# Side-chain replacements in a minibinder against a Streptomycetaceae oxidoreductase

The target is an oxidoreductase from Streptomycetaceae.

Target sequence: MDHVACRGGENFLKVWSHSGGRDSVDCYANRGRTNFGGWWVDRISTGNNDLIYYDENGDSVKIERWHDITFPNRPPKVSTIEIL

Starting binder sequence: DLRRKMRINIRRIKINLKKLAKVAGDKKAVKLIESLADKLEKSDDKKEKLKIVDKLSRAAYKLVKKNPDDDDLEDYVGKIMSFAQSYERALKAL

Co-folded model of the target and the binder:
């Protein structure tokens, strides 16, 4: 799993998150798993990737490719992300 | 079993609410969340349960937004919200 520049990549997994007063937008490509650090996730665009995210309690949620999901007022706190 | 998973999630919410109560300064907000957890446990109606778990998650998150620099509070609320979301997912699958 590769952390990549978001420029021009609609195929990338794209994750909007925040922690404290900081916002981040991160893009990922290729199969694998990486620590996400327990940030509050506001939006996920899966692009051409099937995603599993894990919350801080180890429960998992699958989001298939080509979905764009927002989490207003109830963001998950994500420990780990995985591209299948 | 989905119903067992739901019962476990409520129990774990209550455990973390006791911990949150020890560190949170906003006692009124904590009591509201505790009341919602009790109502969730006692409810027998799926539509009512969905409304209660949504209110619980929103109330817990508001407490984090009001206290962005409190790491212990954020950790306990994160666990509470994660168990509430797991409960909601199991309930929707029934």
């Amino acid at each position: 799993m590769d952390h990549v520049a978001c420029r021009g990549g609609e195929n990338f997994l794209k994750v909007w998150s925040h922690s404290g007063g900081r916002d981040s937008v991160d893009c990922y490509a290729n199969r694998g798993r990486t620590n996400f650090g327990g940030w509050w996730v506001d939006r996920i665009s899966t692009g051409n990737n099937d995603l599993i995210y894990y919350d801080e309690n180890g429960d998992s949620v699958k989001i298939e490719r080509w979905h764009d999901i927002t989490f207003p007022n109830r963001p998950p706190k994500v420990s780990t992300i995985e591209i299948l | 079993d989905l119903r067992r998973k739901m019962r476990i999630n409520i129990r774990r919410i209550k455990i973390n609410l006791k911990k949150l109560a020890k560190v949170a300064g906003d006692k009124k907000a904590v009591k509201l969340i505790e009341s919602l957890a009790d109502k969730l446990e006692k409810s027998d109606d799926k539509k009512e349960k969905l409304k209660i778990v949504d209110k619980l998650s929103r109330a817990a998150y508001k407490l984090v937004k009001k206290n962005p620099d409190d790491d212990d509070l954020e950790d306990y609320v994160g666990k509470i919200m994660s168990f509430a979301q797991s409960y909601e997912r199991a309930l929707k699958a029934l």

All structures and binding outcomes here come from computation, not from measurement.

## Arginine 58 to glutamine, lysine 79 to tryptophan

Binder Arg58, in helix 3, rests against target Asn73 and Arg74, while Lys79, in helix 4, makes a backbone hydrogen bond with target Asn57. Replacing both is predicted to be deleterious, so the starting design remains the baseline. Gln58 keeps the same neighbors, and Trp79 lies against target Glu56 and Asn57 without the hydrogen bond. Removing positive charge near Glu56 may contribute.

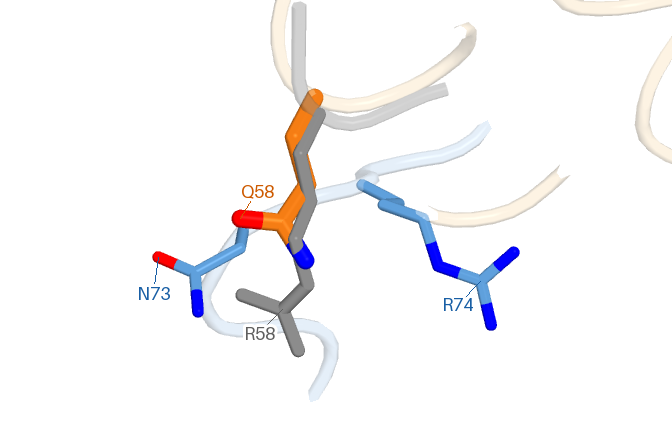
Arginine 58 to glutamine beside target Asn73 and Arg74, with the old side chain gray, the new one orange and target residues blue. These views use one predicted model apiece and draw its polar contacts as dashes; the text counts only contacts that most of the models share.

## Serine 82 to glycine, phenylalanine 83 to tryptophan

In helix 4, binder Ser82 touches target Asp55, and Phe83 touches target Asn57. Computed binding goes up sharply, and this variant becomes the baseline. Gly82 only grazes Asp55 and Asn57, Trp83 still covers Asn57, and binder Arg89 loses its salt bridge to Asp55. Glycine may relieve crowding while the larger ring offers more surface, but their shares are unresolved.

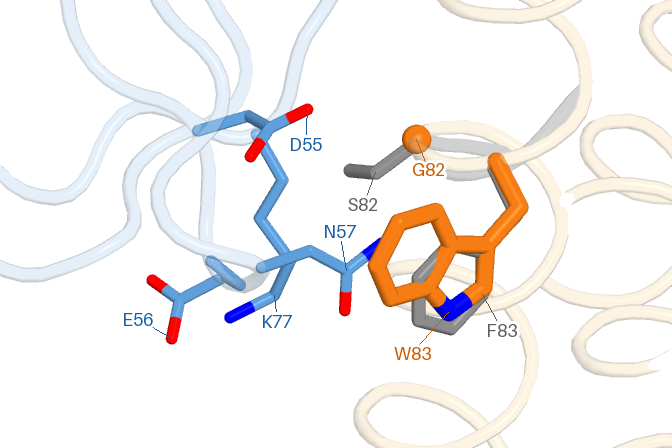
Serine 82 to glycine and phenylalanine 83 to tryptophan, with target Asp55, Glu56, Asn57 and Lys77.

## Aspartate 54 to threonine, tyrosine 61 to valine

In helix 3, binder Asp54 forms a salt bridge with target Arg74. Tyr61 hydrogen-bonds to target His18 and lies against Trp40, Asn73 and Pro75. The pair is computed to be strongly unfavorable and is discarded. The variant has no reliably modelled placement, so its contacts cannot be read. Lost charge, lost bulk or the poor helix propensity of both β-branched replacements could be responsible.

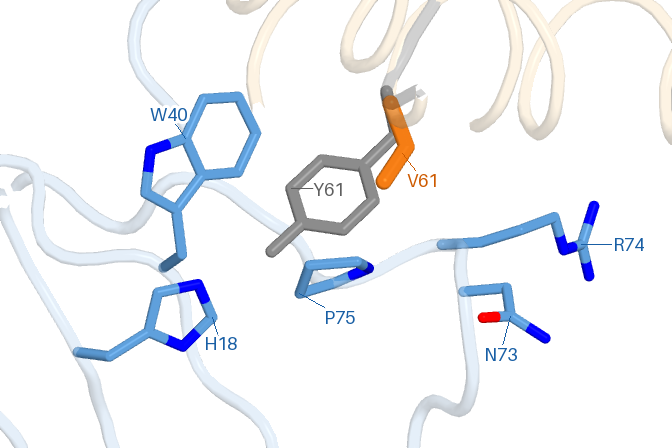
Tyrosine 61 to valine, overlaid on the earlier design's pose, with target His18, Trp40, Asn73, Arg74 and Pro75.

## Methionine 81 to glutamine, glutamate 88 to leucine

Binder Met81 nestles against target Trp40 and Arg74, and Glu88, further along helix 4, pairs with Arg74's charge. Predicted binding is greatly reduced, and the baseline stands. Gln81 only brushes the target, and Leu88 finds no lasting partner. Binder Gln85 also loses its hydrogen bond to Arg74's backbone, and binder Lys5 its salt bridge to target Asp59. A polar amide plausibly suits Trp40's face less well than methionine.

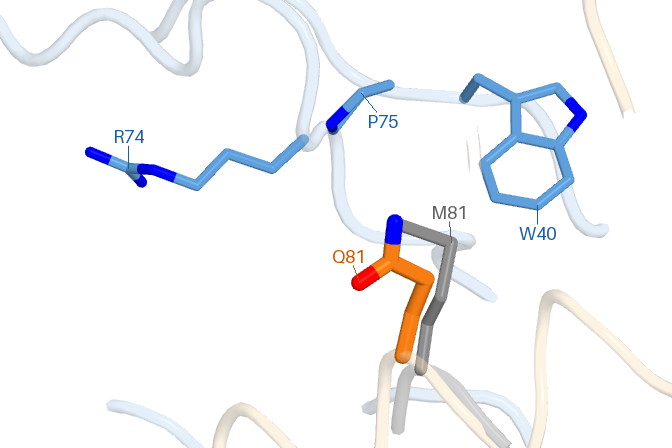
Methionine 81 to glutamine, with target Trp40, Arg74 and Pro75.

## Tyrosine 61 to phenylalanine, valine 77 to methionine

Binder Tyr61 hydrogen-bonds to target His18, while Val77, in helix 4, skims target Trp40. These replacements are predicted to be neutral and are not kept. Phe61 preserves the packing, and Met77 remains marginal. The His18 bond disappears, as do links from binder Lys5, Ser86 and Arg89 to target Asp59, suggesting that these polar contacts are dispensable or compensated here.

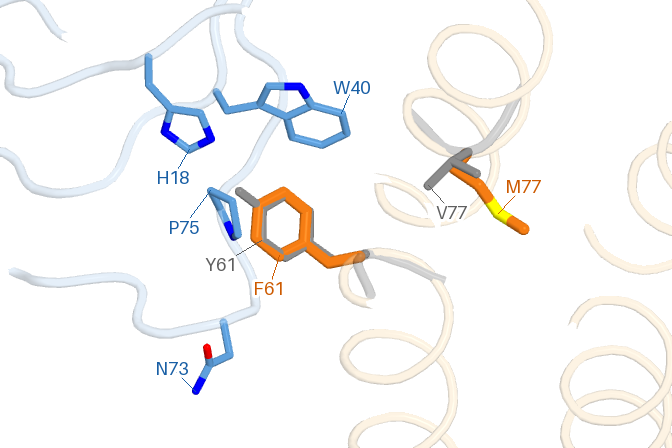
Tyrosine 61 to phenylalanine and valine 77 to methionine, with target His18, Trp40, Asn73 and Pro75.

## Methionine 81 to leucine, arginine 89 to lysine

Binder Met81 spans target Trp40 and Arg74. Arg89, in helix 4, forms a salt bridge with target Asp59 and leans on Val61. Computed binding goes down, leaving the baseline in place. Leu81 reaches only Trp40, Lys89 merely grazes target Ser60, and binder Gln85 shifts its hydrogen bond from Arg74's backbone to target Tyr53. Preserving hydrophobicity and charge seems insufficient when reach and shape change.

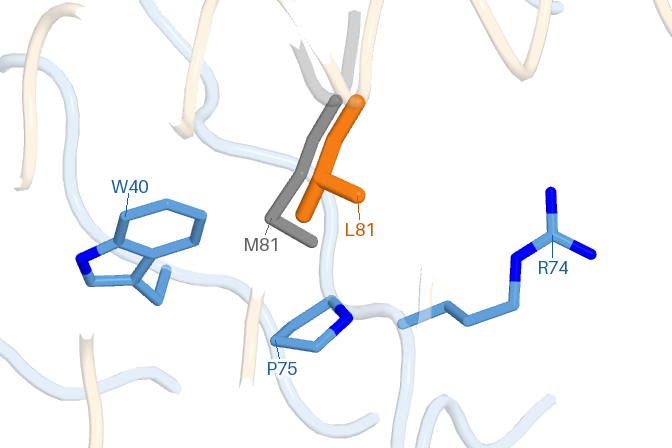
Methionine 81 to leucine, with target Trp40, Arg74 and Pro75.

## Serine 57 to glutamate

Binder Ser57, in helix 3, sits against target Arg74. The replacement is predicted to be beneficial and enters the baseline. Glu57 keeps the contact and adds a salt bridge. Either its charge or its longer side chain, lying alongside the arginine, could explain the gain.

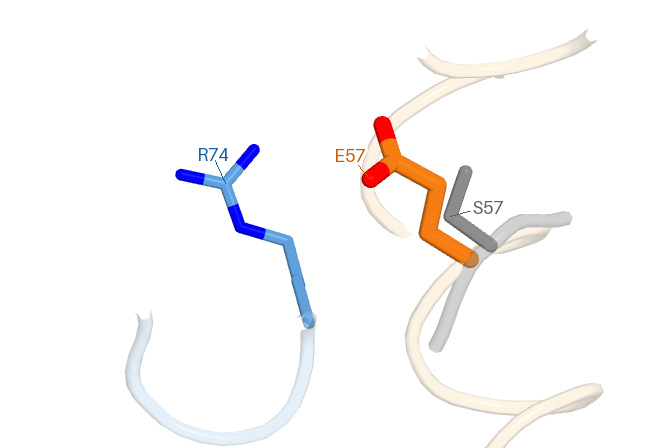
Serine 57 to glutamate beside target Arg74.

## Glutamine 85 to histidine

Binder Gln85, in helix 4, hydrogen-bonds to the backbone of target Arg74 and touches Pro76. Histidine is predicted to be harmful here, so glutamine stays. His85 only brushes this loop, and binder Ser86 loses its hydrogen bond to target Asp59. In this setting, the stiffer ring apparently cannot reproduce glutamine's geometry.

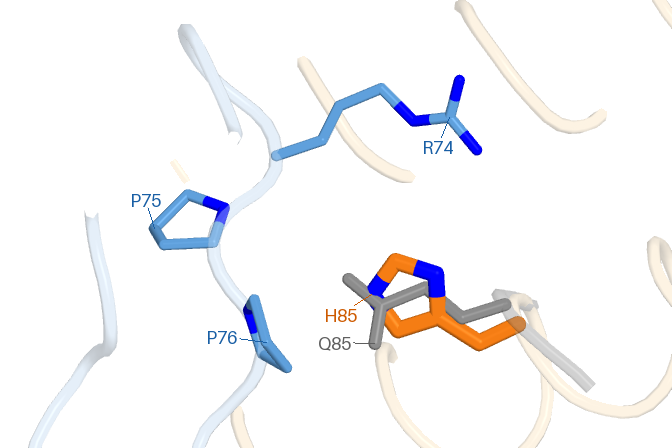
Glutamine 85 to histidine, with target Arg74, Pro75 and Pro76.

## Glycine 82 to serine

Binder Gly82 makes glancing contact with target Asp55 and Asn57. Restoring serine is computed to be unfavorable, and glycine is retained. Ser82 presses on Asp55, and binder Arg89 regains its salt bridge there, but binder Asp75 now sits near the like-charged target Glu56. Glycine thus appears useful in itself, perhaps by letting the helix settle more comfortably.

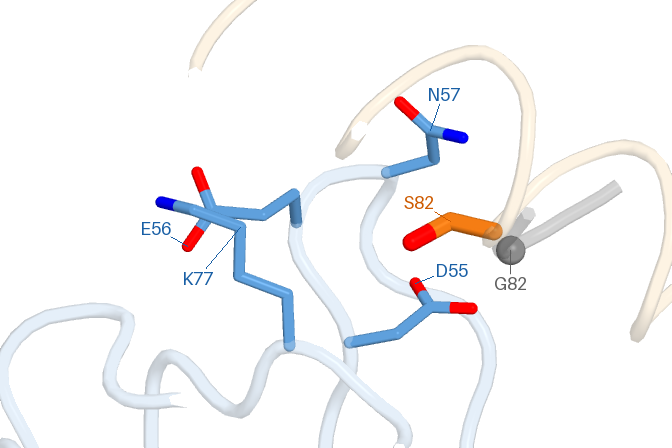
Glycine 82 to serine, with target Asp55, Glu56, Asn57 and Lys77.

## Glutamate 88 to tyrosine, arginine 89 to methionine

Binder Glu88 and Arg89 form salt bridges with target Arg74 and Asp59, respectively, and Arg89 also touches Val61. Predicted binding is reduced, so neither replacement is kept. Tyr88 scarcely reaches Arg74, Met89 has no stable contact, and binder Ser86 lets go of Asp59. Uncharged side chains seem to offer little in exchange for these ion pairs.

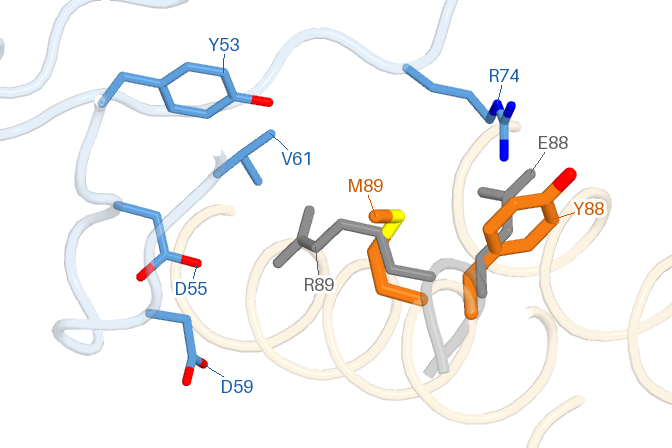
Glutamate 88 to tyrosine and arginine 89 to methionine, with target Tyr53, Asp55, Asp59, Val61 and Arg74.

## Arginine 58 to lysine, glutamate 88 to alanine

Binder Arg58 lies against target Arg74, with which Glu88 forms a salt bridge. Predicted binding is essentially unchanged, and the baseline holds. Lys58 touches target Asn73, its charge close to Arg74's. Ala88 makes no lasting contact, and binder Glu57 also loses its salt bridge. Glu88 therefore looks dispensable, which points toward positions 81 and 89 in the earlier pairs that replaced it.

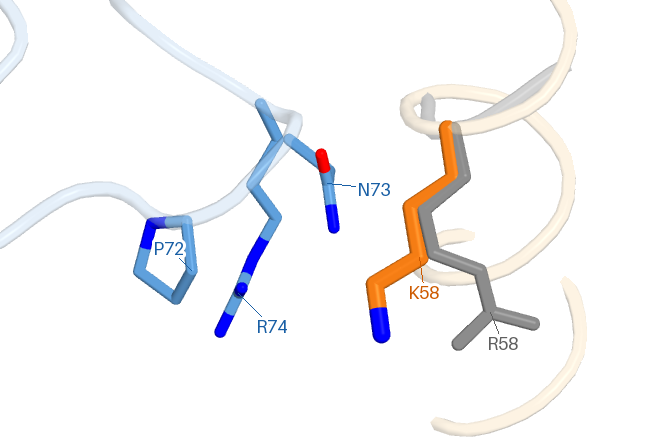
Arginine 58 to lysine, with target Pro72, Asn73 and Arg74.

## Glutamate 57 to leucine, glutamine 85 to histidine

Binder Glu57 lies along target Arg74 and pairs with its charge, while Gln85 bonds to its backbone and touches Pro76. Together the replacements are predicted to be helpful, and both join the baseline. Leu57 keeps the packing without the salt bridge, and His85 now makes the backbone hydrogen bond. Since histidine alone was computed to be unfavorable, leucine may supply the gain or help seat the ring, though it is never tested alone.

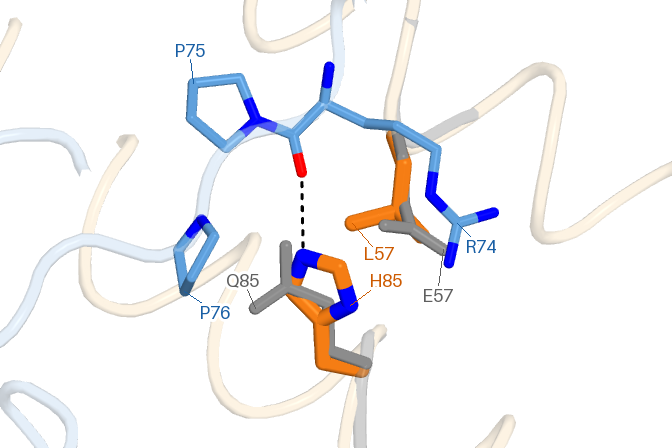
Glutamate 57 to leucine and glutamine 85 to histidine, with target Arg74, Pro75 and Pro76.

## Arginine 58 to asparagine

Binder Arg58 now hydrogen-bonds to the backbone of target Pro72 and rests on Arg74. The replacement is predicted to be harmless but is not adopted. Asn58 only grazes the loop, suggesting that arginine's contacts contribute little overall, perhaps because its charge lies near another arginine.

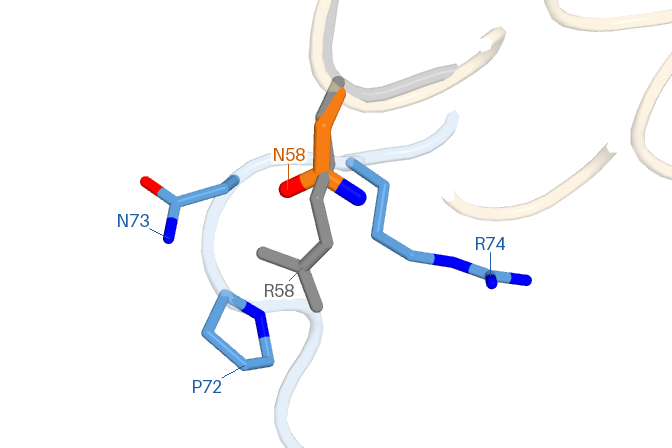
Arginine 58 to asparagine, with target Pro72, Asn73 and Arg74.

## Tyrosine 61 to glutamine

Binder Tyr61 bonds to target His18 and lies against Trp40, Asn73 and Pro75. Glutamine is predicted to be neutral, and the baseline keeps tyrosine. Gln61 gives up His18 and Trp40, and binder Ser86 loses its bond to target Asp59. Like phenylalanine, glutamine still touches Asn73 and Pro75, so covering these may matter more than having a ring.

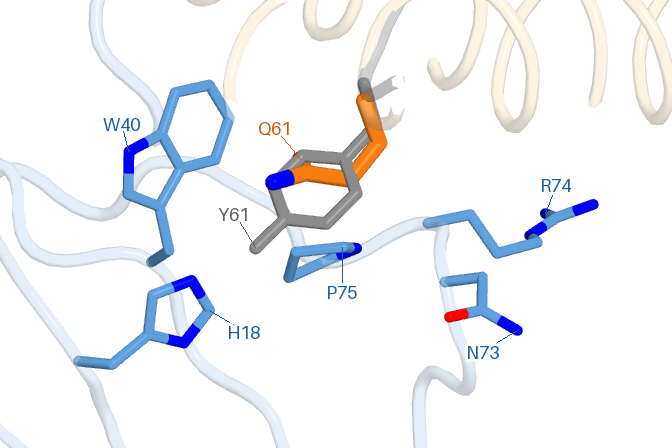
Tyrosine 61 to glutamine, with target His18, Trp40, Asn73, Arg74 and Pro75.

## Arginine 58 to tyrosine, glycine 82 to alanine

Binder Arg58 contacts target Pro72 and Arg74, while Gly82 skims target Asp55 and Asn57. Computed binding goes down steeply, and the pair is dropped. Tyr58 touches only target Asn73, and Ala82 presses against Asp55 and Asn57. Crowding at position 82 would fit the serine result, although the bulky tyrosine may share responsibility.

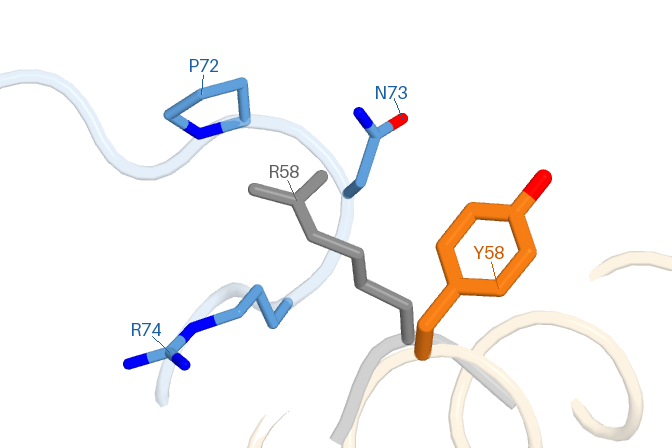
Arginine 58 to tyrosine, with target Pro72, Asn73 and Arg74.

## Glycine 78 to glutamate, tryptophan 83 to leucine

In helix 4, binder Gly78 lightly touches target Trp40 and Lys77, and Trp83 covers target Asn57. The variant is predicted to be deleterious and is not kept. Binder Glu78 and Glu74 both gain salt bridges to Lys77, but Glu78 also abuts the negatively charged target Glu56, and Leu83 hardly reaches Asn57. Repulsion, lost packing or both may outweigh the new ion pairs.

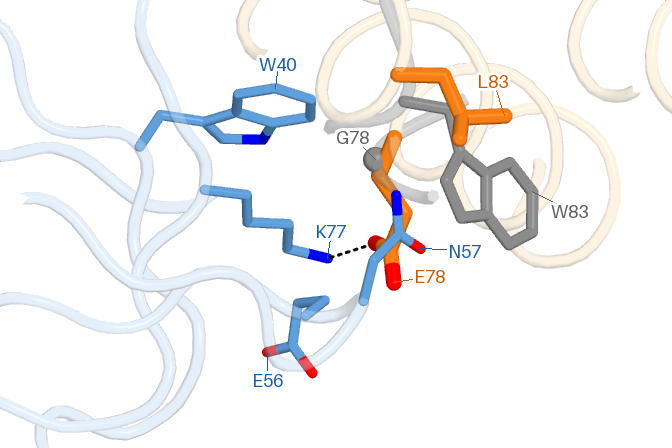
Glycine 78 to glutamate and tryptophan 83 to leucine, with target Trp40, Glu56, Asn57 and Lys77.

## The best design and what the target favors

The best design carries serine 57 to leucine, serine 82 to glycine, phenylalanine 83 to tryptophan and glutamine 85 to histidine. Its interface is modelled with confidence, and predicted binding is greatly improved over the start.

Final binder sequence: DLRRKMRINIRRIKINLKKLAKVAGDKKAVKLIESLADKLEKSDDKKEKLKIVDKLLRAAYKLVKKNPDDDDLEDYVGKIMGWAHSYERALKAL

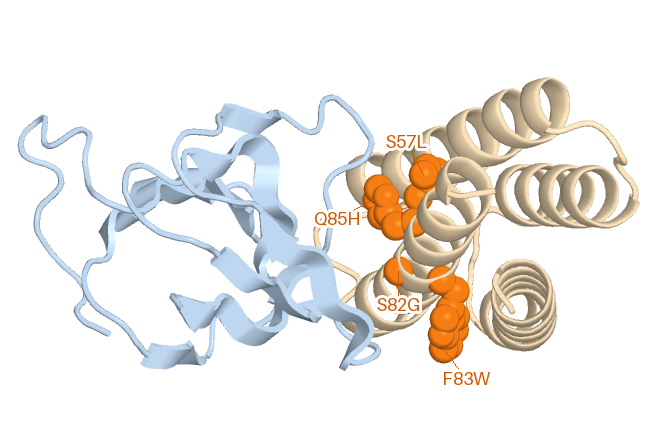
The final complex, with the target pale blue, the binder pale orange and side chains that differ from the start as orange spheres.

The predictions favor a binder that surrounds target Arg74. Binder Leu57 lies along it, Met81 links it to Trp40, Asp54 pairs with its charge, and position 85 hydrogen-bonds to its backbone, with histidine favored only alongside Leu57. Position 61 seems to need a side chain that covers target Asn73 and Pro75, whether aromatic or polar.

Facing the target's stretch from Asp55 to Val61, the predictions favor glycine at binder position 82, a large ring at 83 and arginine at 89. Support for Asp54, Met81, Trp83 and Arg89 comes only from paired replacements. Position 58 tolerates lysine or asparagine, and position 88 tolerates alanine.

The computed outcomes argue against adding a side chain at 82 and, less certainly, against polar or branched residues at 81, shortening both 54 and 61, or placing an acid near target Glu56. Overall, they favor a close, uncrowded fit over extra salt bridges.